# Reading an antibody's grip on a carrier domain

At the heart of this carrier domain is the serine of an Asp-Ser-Leu motif, the kind of serine to which carrier domains attach the flexible arm that holds a growing chain. The target is the carrier domain of the reducing polyketide synthase pksF from *Alternaria solani*.

Target sequence: QATDIVVEAIQTQLSSLLVVSKDDIDSQRAIYRYGVDSLVAVEMRNWFSKAIGADVGTADIMSDISIWLLAVKVAGKS

The binder is an antibody Fv with two chains, VH and VL. Residues are numbered sequentially along each chain shown, not by an antibody scheme.

Starting binder: VH: EVQLVESGGGLVKPGGSLRLSCAASGFTFSDAQMNWVRQAPGKGLEWVGRINTKAAGAPTDYAAPVKGRFTISRDDSKNTLYLQMNSLKSEDTAVYYCTTYEVDEDTGEPVQYWGQGTLVTVSS VL: QSVLTQPPSVSGAPGQRVTISCTGSSSNSGIGGYLYWYQQLPGTAPKLIIYGKNKRPSGVPDRFSASKSGPSASLAITGLQAEDEADYYCQSNQANGEYLVVFGTGTKVTVL

The two are predicted to dock like this:
């Protein structure tokens, strides 16, 4: 339940930042697969801190773990 | 001062192999995602591929024309990025650049670095 | 392979405004990912001049600006100066489900 809320939030934020349809963002893919580089990763980290209250490092955002797995980690921290 | 220095370019026959190196200094190489970009003489820029940090599992991605023939690797103990090029074709003739972004994590401002490039010529 | 299409060349007199378009080659809803613009002076490596939506790295004059509208993006150079004579490239991601990096075809700016 909490994981699903975080997945939805990540999908919405990526859609806004990357001009990619929210419907095209598959939770089984890594964030970086949508063209996230170091610049976007810093913006995502700041967004996680401000909007979600989670301290997510740029290394995790840039990793090849899925959006779902990242959301599990974030939901477990909050 | 950040420096990226490519080496290993040269003349090679079609079907041959070549390994390029990119020596990095002046920044924390282990924290950086690295890219290879090429430019054929008199032509535009073409992205070749990238490698992420070892902390992120060092995943790689490649442009379609080189996928399966080129391999990007990194040696963080030597601050060196590599491009192994196999099954070379005449259309691989280009100056090859390594490049990276450093981002000030407090301000989000990028500084992008490019090497001077190394020329690879694939010709009979 | 997918490319971002740019005009091969544009020209203007000193002080004028020139614009460079950048358009995806497929019928997608826009250019994916962040949009970047590079200047390449003759005999040198490219230099980043625009990142994000319309942000300039330190040291890049404010006469360089960028915009994006639907499937197209544009770089504008106002107050054109002789030192602006260079090749210019846009860069974004392919909007084809893989989102790999793609550069534009390049535009030579000539100052008359």
């Amino acid at each position: 339940q909490a994981t699903d809320i975080v997945v939805e939030a990540i999908q919405t934020q990526l859609s806004s930042l990357l001009v990619v349809s929210k419907d095209d963002i598959d939770s089984q893919r890594a964030i970086y697969r949508y063209g996230v580089d170091s610049l976007v990763a810093v913006e995502m980290r700041n967004w996680f801190s401000k909007a979600i209250g989670a301290d997510v490092g740029t290394a995790d955002i840039m990793s090849d773990i899925s959006i779902w797995l990242l959301a599990v980690k974030v939901a477990g921290k909050s | 001062e950040v420096q990226l220095v490519e080496s290993g370019g040269g003349l090679v026959k079609p079907g041959g192999s070549l390994r390029l190196s990119c020596a990095a200094s002046g920044f924390t190489f282990s924290d950086a995602q690295m890219n290879w970009v090429r430019q054929a003489p008199g032509k535009g820029l073409e992205w070749v591929g990238r490698i992420n940090t070892k902390a992120a599992g060092a995943p790689t991605d490649y442009a379609a024309p080189v996928k399966g023939r080129f391999t990007i690797s990194r040696d963080d103990s030597k601050n060196t990025l590599y491009l192994q090029m196999n099954s070379l074709k005449s259309e691989d003739t280009a100056v090859y650049y390594c490049t990276t972004y450093e981002v000030d994590e407090d301000t989000g401002e990028p500084v992008q670095y490019w090497g001077q490039g190394t020329l690879v010529t694939v010709s009979s | 392979q997918s490319v971002l299409t740019q005009p091969p060349s544009v020209s203007g007199a000193p002080g004028q405004r020139v614009t460079i378009s950048c358009t995806g080659s497929s019928s997608n809803s826009g250019i994916g990912g962040y949009l970047y613009w590079y200047q390449q002076l003759p005999g040198t490596a490219p230099k980043l001049i625009i990142y994000g939506k319309n942000k300039r790295p330190s040291g890049v004059p404010d006469r360089f600006s960028a915009s994006k509208s639907g499937p197209s993006a544009s770089l504008a150079i106002t107050g054109l100066q002789a030192e602006d004579e260079a090749d210019y490239y846009c860069q974004s991601n392919q909007a084809n489900g893989e989102y790999l990096v793609v550069f534009g075809t390049g535009t030579k700016v000539t100052v008359l």

The structures here are modeled and the binding effects are computed from them, so read every outcome as a prediction, not a measurement.

The serine is target S38, with D37 and L39 beside it. In the starting model, VL Y34, Y36 and Y51 pack on target L39, VH E105 forms a salt bridge with target R45, and VH N52 hydrogen-bonds to the backbone of target M62. Each step below edits the parent sequence, meaning the best design so far.

## The M62 edge and the light-chain loops

Step 1 makes four edits: VH N52E and A56I in CDR-H2, VL Y51L in the framework and VL N93D in CDR-L3. N52 holds the M62 backbone, A56 only grazes target M62 and D64, Y51 packs on target L39, and N93 lies near target G35. What happens to the complex?

Prediction: the variant ranks far worse, so the parent sequence stays. The model cannot place any of the four new side chains reliably, so there are no contacts to explain the drop or to divide the blame.

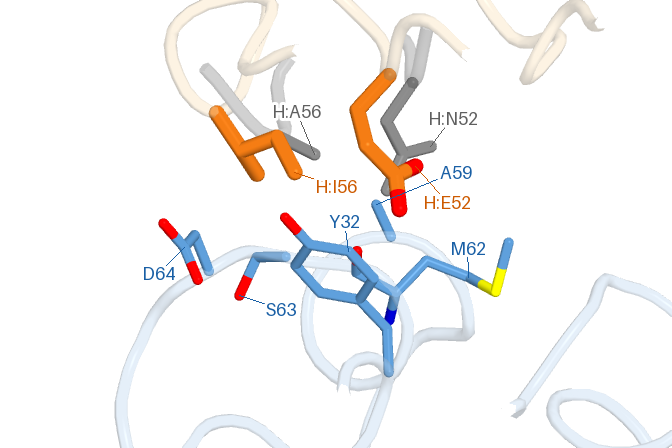
VH N52E and A56I laid onto the earlier design's pose, with old side chains gray, new ones orange and target Y32, A59, M62, S63 and D64 blue. Throughout, dashed lines are the polar contacts of just the one model drawn; the description keeps to bonds found in a majority of the models.

Step 2 makes one edit, VL A95S in CDR-L3. A95 has no steady contact with the target. Does a small polar side chain change anything?

Prediction: the edited design is expected to be a stronger binder and becomes the parent sequence. S95 makes no steady contact either. Elsewhere, VH N52 now packs on target Y32 and VH D61 hydrogen-bonds to it, but the contacts do not show how the serine would cause this.

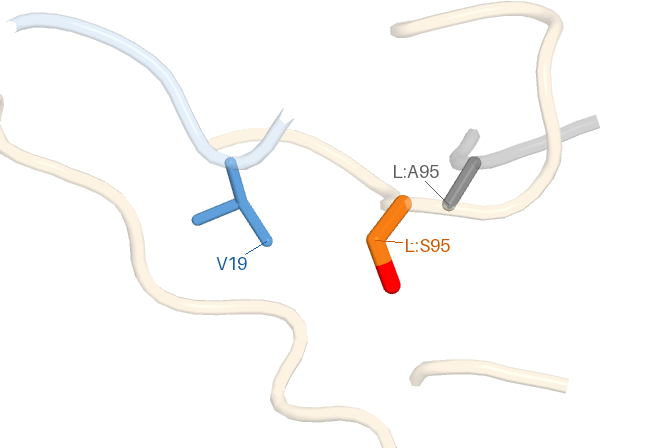
VL A95S, with target V19.

## CDR-H3 beside the serine

Step 3 combines VH Y101W and V103P in CDR-H3 with VL I31T and G33K in CDR-L1. V103 packs on target S38, L39 and V42. Y101 lightly touches target D37 and S38, while I31 and G33 brush target V19 and L18. How does the set fare?

Prediction: it ranks worse, and the parent sequence is kept. W101 packs on target S38 and L39, but P103 has no steady contact, and both VH contacts with target Y32 disappear. T31 and K33 make only light contacts. Losing V103's nonpolar packing may contribute, though the edits cannot be separated.

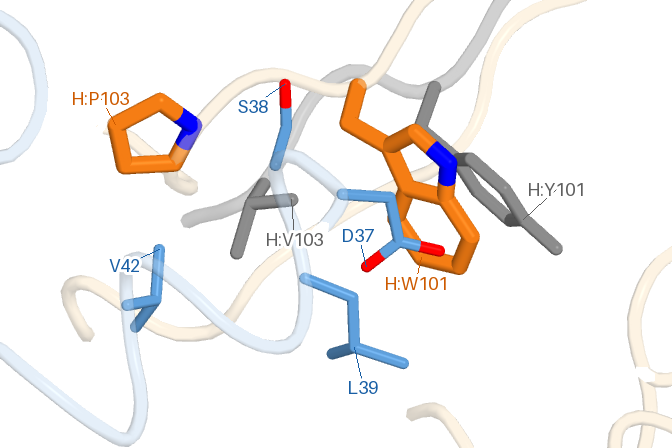
VH Y101W and V103P, with target D37, S38, L39 and V42.

Step 4 pairs VH E105Y in CDR-H3 with VL Y99R in CDR-L3. E105 bonds target R45 through both its backbone and a salt bridge; Y99 packs on target V20 and Y34. Can the new pair replace those contacts?

Prediction: the change is predicted to destabilize the complex, and it is not carried forward. Y105 barely reaches R45. R99 hydrogen-bonds to target Y32 but also sits close to target R33. Charge probably matters here: one edit removes an attraction and the other sets two positive side chains near each other.

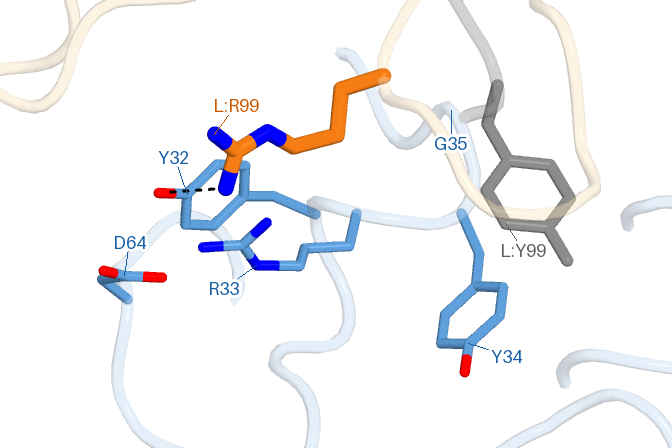
VL Y99R, with the old binder laid onto the new pose and target Y32, R33, Y34, G35 and D64.

Step 5 edits VH Q33M (CDR-H1), VH R50S (CDR-H2), VL Y36K (CDR-L1) and VL Y51W (framework). Q33 packs on target M62 and R50 on target Y32. Y36 hydrogen-bonds to target D37 and packs on L39, where Y51 also packs. Is this a better mix?

Prediction: it ranks worse, and the parent sequence remains. M33 moves to target Y32, S50 loses its contact, and W51 packs on target L39 and E43. K36 gains a salt bridge with D37 but gives up its packing on L39. That new charge pair evidently does not rescue the set, and the contacts do not single out a cause.

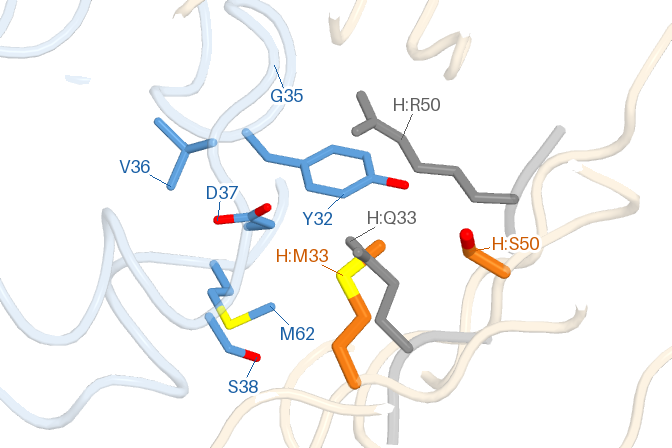
VH Q33M and R50S, with target Y32, G35, V36, D37, S38 and M62.

## The tyrosine pocket and its neighbors

Step 6 joins VH N52Q in CDR-H2 with VL Y34A in CDR-L1. N52 packs on target Y32 and bonds the M62 backbone. Y34 packs on target L17, L39, V40 and E43, and hydrogen-bonds to E43. What do a longer amide and a much smaller side chain do?

Prediction: the pair is expected to be a weaker binder, so the parent sequence is unchanged. Q52 and A34 make only light contacts, and VH D61 loses its bond to Y32. Alanine is probably too small, and lacks the hydroxyl, to replace tyrosine here, but Q52 may share the cost.

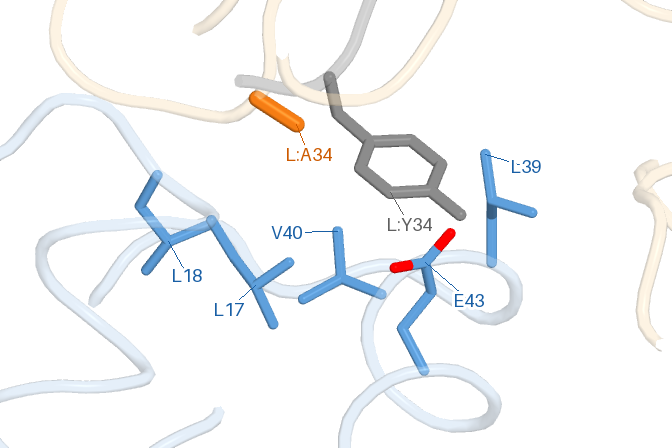
VL Y34A, with target L17, L18, L39, V40 and E43.

Step 7 makes four VH edits: A56V in CDR-H2, and Y101F, E105Q and G108R in CDR-H3. A56 lightly touches target M62, S63 and D64; Y101 touches D37 and S38; E105 holds R45; G108 brushes L39 and V42. Does the combination help?

Prediction: it ranks worse and is dropped. V56 packs on target S63 and F101 on D37, but Q105 and R108 have no steady contact, and N52 loses its hold on target Y32 and M62. Neutral glutamine cannot form the salt bridge with R45, a likely part of the loss.

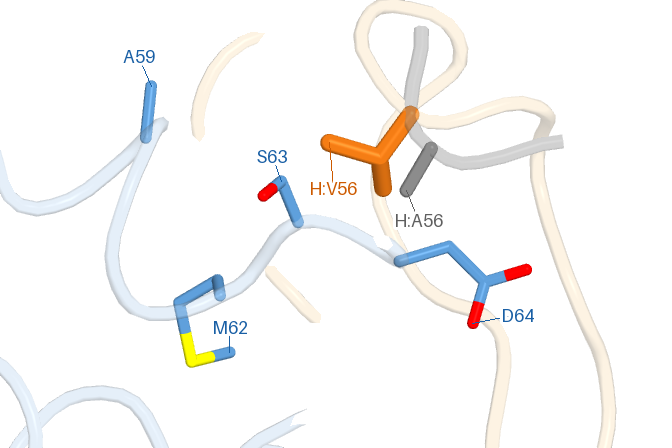
VH A56V, with target A59, M62, S63 and D64.

Step 8 pairs VH N52H with VL Y99R. N52 packs on target Y32 and bonds the M62 backbone, while Y99 packs on target V20 and Y34. What does this pairing do?

Prediction: the complex is predicted to be destabilized, and the parent sequence stands. H52 keeps Y32 but loses the M62 bond. R99 bonds the backbone of Y32 and packs on R33 and G35. Placing arginine against target R33 is probably unfavorable because the charges are alike, though H52 may also contribute.

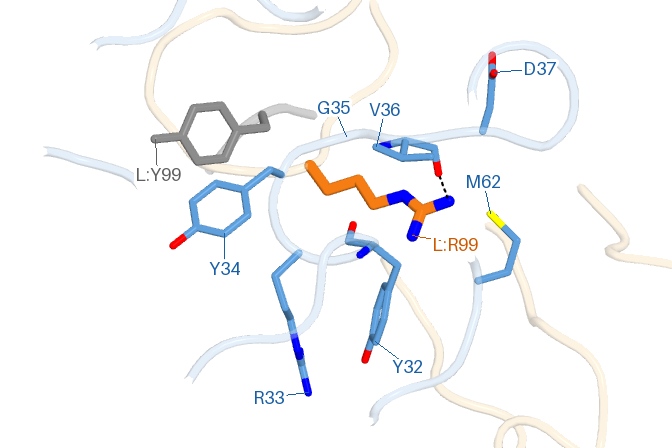
VL Y99R, with target Y32, R33, Y34, G35, V36, D37 and M62.

## Nonpolar side chains around D37 and Y32

Step 9 combines VH Y101F in CDR-H3 with VL N96G in CDR-L3. Y101 lightly touches target D37 and S38, and N96 has no steady contact. Does removing a hydroxyl and a side chain matter?

Prediction: the pair ranks better and becomes the parent sequence. F101 packs on target D37, while G96 still makes no steady contact. VH E105 gains a bond to target T58 and VL N93 one to D37, though VH P59 stops packing on Y32. The added contacts may help, but neither edit can claim the gain.

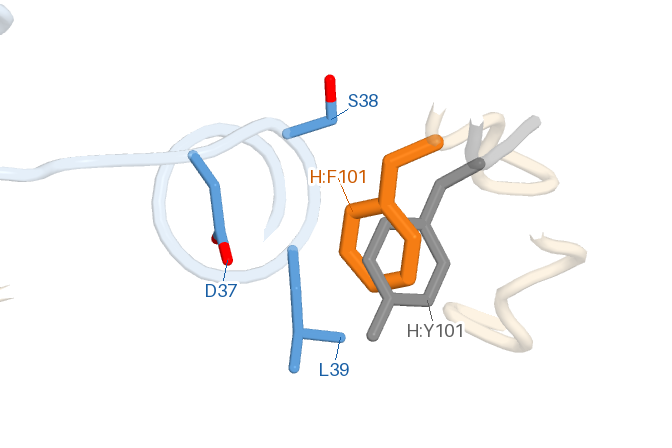
VH Y101F, with target D37, S38 and L39.

Step 10 edits VH R50K and F101L, and VL I31L and Q94H. R50 packs on and hydrogen-bonds to target Y32, F101 packs on D37, and I31 has no steady contact. Q94 packs on L18 and bonds the backbones of Y34 and G35. What is the net effect?

Prediction: the edited design is expected to be a stronger binder and is carried forward. K50 barely touches Y32, L101 still packs on D37, L31 stays out of contact, and H94 moves to target V20. VH Q33 gains a bond to S38. Several direct contacts are lost, so the contacts leave the improvement unexplained.

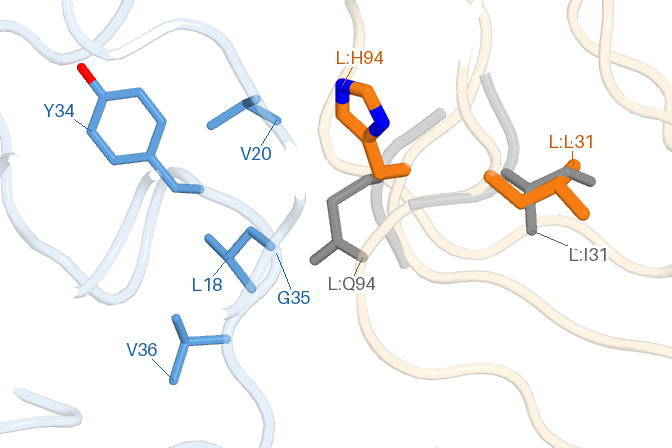
VL Q94H and I31L, with target L18, V20, Y34, G35 and V36.

Step 11 makes two VH edits, Q33D in CDR-H1 and P59L in CDR-H2. Q33 bonds target S38 and packs on M62; P59 packs on Y32. How does the pair compare with its parent?

Prediction: it ranks better and becomes the parent sequence. D33 only grazes S38 and M62, but L59 packs on target Y32, S63 and D64, and VH A56 now packs on A59 and M62. Leucine's larger nonpolar side chain may account for some of the gain; Q33D was not tested alone.

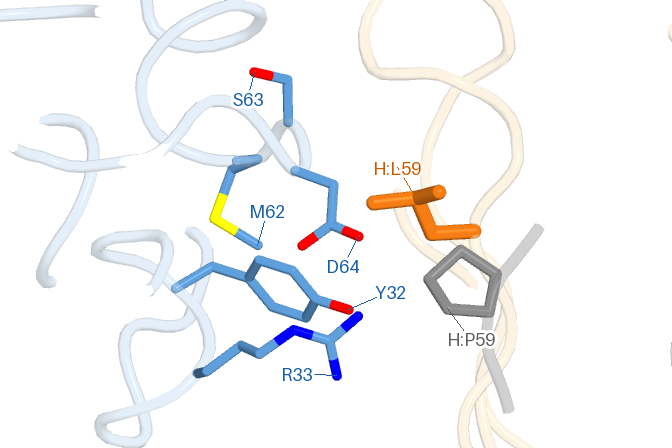
VH P59L, with target Y32, R33, M62, S63 and D64.

Step 12 edits VH D33W, K50R and L59P, and VL G33K. VH D33 and K50 make light contacts, L59 packs on Y32, S63 and D64, and VL G33 shares a backbone-to-backbone bond with target L18. Do larger side chains in H1 and L1 pay off?

Prediction: the set ranks far worse, and the parent sequence is retained. W33 packs on target Y32, V36, D37 and M62, and R50 bonds the backbones of Y32 and V36. P59 keeps only Y32, K33 shifts to L17, and A56 loses its packing. Bulky W33 may disturb the fit, but the edits are not separated.

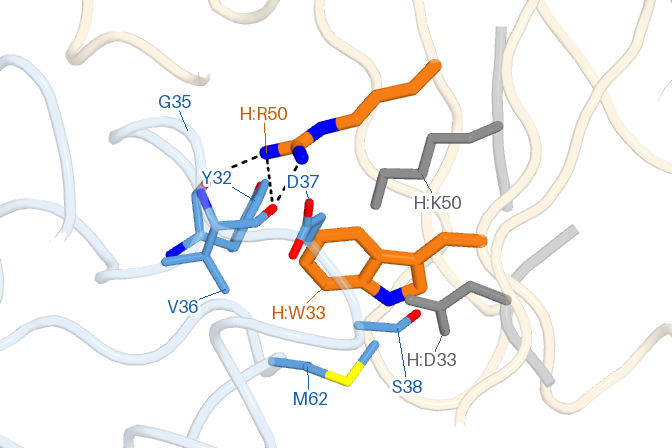
VH D33W and K50R, with target Y32, G35, V36, D37, S38 and M62.

## Single positions and the arginine pair

Step 13 tests VH K50R alone. K50 barely touches target Y32. Does arginine do more?

Prediction: the two rank about the same, so the parent sequence keeps lysine. R50 packs on and hydrogen-bonds to Y32, but VL E98 loses its salt bridge with target R29 and its backbone bond with R33. These gains and losses may offset each other.

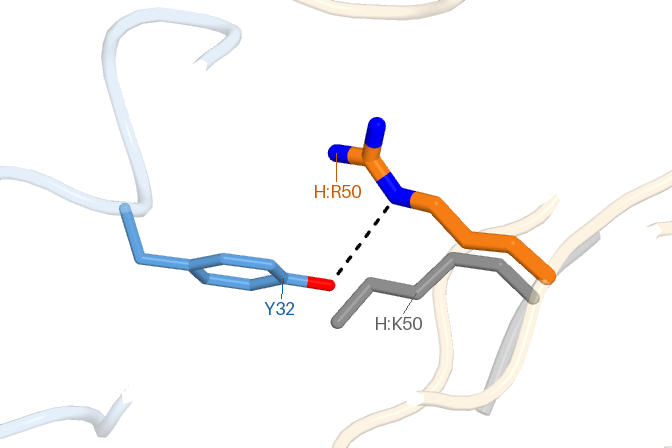
VH K50R, with target Y32.

Step 14 tests VH A56P alone. A56 packs on target A59 and M62. Can proline take its place in CDR-H2?

Prediction: the variant ranks far worse and is rejected. P56 barely touches M62, N52 loses its M62 backbone bond, and L59 stops packing on S63 and D64. Proline's rigid ring probably does not suit this loop.

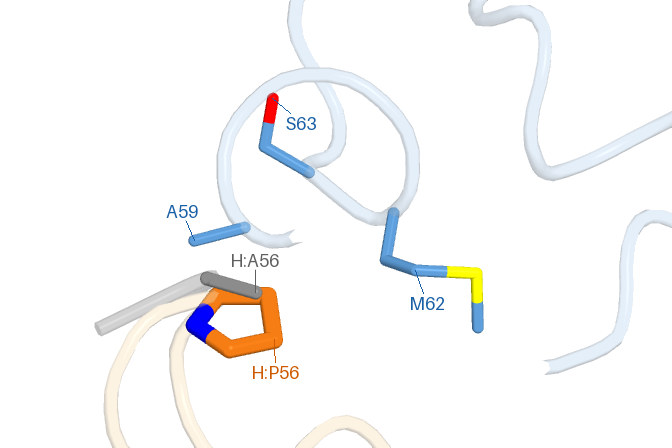
VH A56P, with target A59, M62 and S63.

Step 15 pairs VL S95G with G96L in CDR-L3. S95 packs on target V20 and bonds the Y34 backbone; G96 grazes Y34. What follows from the swap?

Prediction: binding is expected to be about unchanged, and the parent sequence stays. Neither G95 nor L96 has a steady contact. The lost contacts may matter little, or the two edits may offset each other.

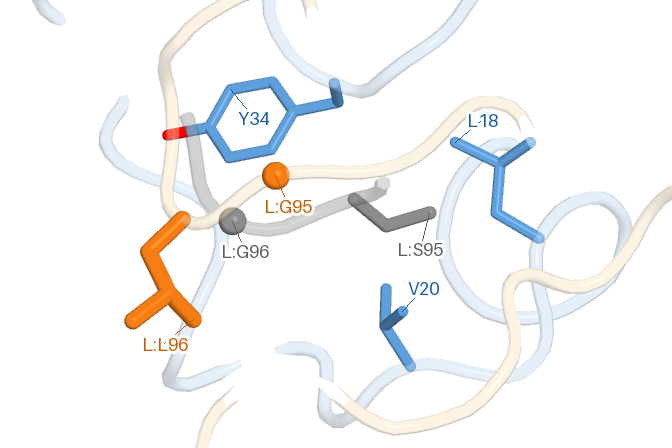
VL S95G and G96L, with target L18, V20 and Y34.

Step 16 joins VL Y34L in CDR-L1 with VL E98G in CDR-L3. Y34 packs on target L17, L39, V40 and E43 and bonds E43. E98 forms salt bridges with R29 and R33. Are these side chains replaceable?

Prediction: the pair ranks worse, and the parent sequence remains. L34 keeps only V40, and G98 merely grazes the arginines. Leucine cannot hydrogen-bond to E43 and glycine carries no charge, so both losses plausibly count.

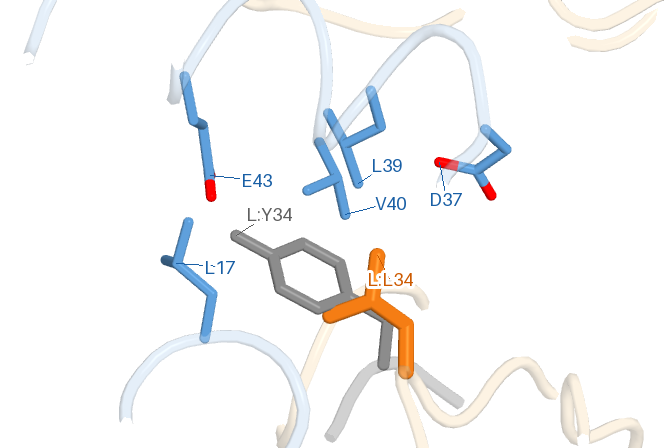
VL Y34L, with target L17, D37, L39, V40 and E43.

Step 17 edits VH P110E, and VL G33W, S95G and E98D. P110 grazes target L39, G33 shares a backbone bond with L18, S95 holds V20 and Y34, and E98 pairs with R29 and R33. Does this combination hold together?

Prediction: it is predicted to destabilize the complex strongly, so the parent sequence stands. W33 packs on L17 and bonds the S16 backbone, E110 and G95 make light contacts, and D98 has none. Aspartate keeps the charge but is shorter, which may leave the arginines out of reach.

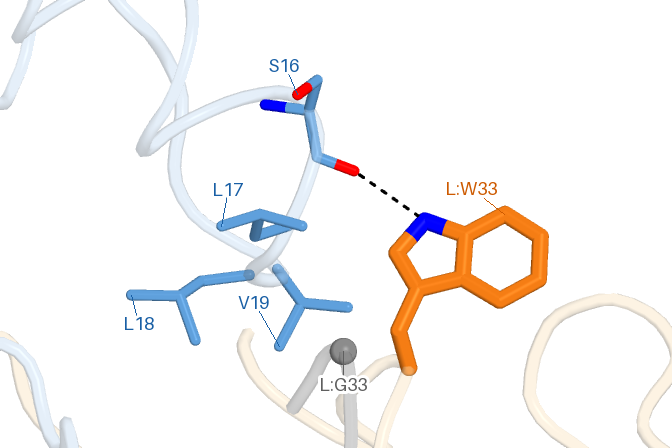
VL G33W, with target S16, L17, L18 and V19.

## The finished interface

The best design is the parent left by step 11. It carries VH Q33D, R50K, P59L and Y101L, with VL I31L, Q94H, A95S and N96G, and it ranks far better than the start.

Final binder: VH: EVQLVESGGGLVKPGGSLRLSCAASGFTFSDADMNWVRQAPGKGLEWVGKINTKAAGALTDYAAPVKGRFTISRDDSKNTLYLQMNSLKSEDTAVYYCTTLEVDEDTGEPVQYWGQGTLVTVSS VL: QSVLTQPPSVSGAPGQRVTISCTGSSSNSGLGGYLYWYQQLPGTAPKLIIYGKNKRPSGVPDRFSASKSGPSASLAITGLQAEDEADYYCQSNHSGGEYLVVFGTGTKVTVL

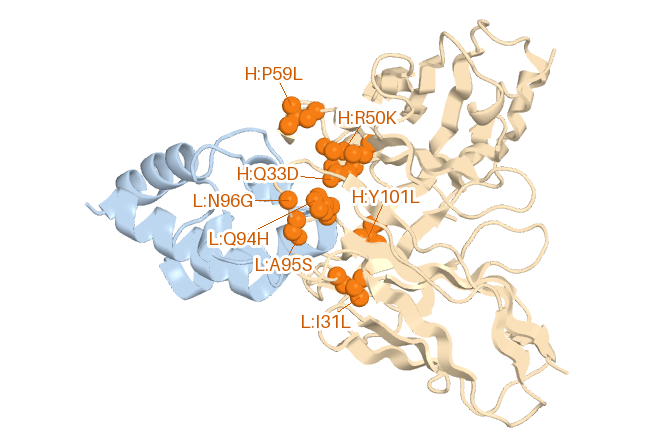
The whole final complex, target pale blue and binder pale orange, with side chains that differ from the start as orange spheres.

## What this target wants from a binder

The predictions favor charge pairs at the target's arginines. An acid at VH 105 faces R45, and both neutral replacements came in weaker sets. Glutamate at VL 98 faces R29 and R33; glycine and the shorter aspartate both lost those contacts in weaker sets. Arginine at VL 99, close to R33, is best avoided, although it was never tested alone.

Around target L39, V40 and E43, VL 34 wants tyrosine, which combines an aromatic ring with a hydroxyl. Alanine and leucine both reached less, each in a weaker pair. VL 33 is best left as glycine, since lysine and tryptophan appeared only in weaker sets.

Near M62, the predictions favor asparagine at VH 52 and small alanine at VH 56. Proline at 56 is the clearest warning, because it was tested alone. Leucine at VH 59 looks useful against Y32, S63 and D64, while VH 50 accepts lysine or arginine about equally. At VH 101, phenylalanine and then leucine arrived in improved sets, but phenylalanine also appeared in a weaker one, so the support is tentative.

Serine at VL 95 helped when tested alone, yet glycine there, paired with G96L, made little difference. More contacts did not always mean a better prediction, so a new contact is best weighed against those it displaces.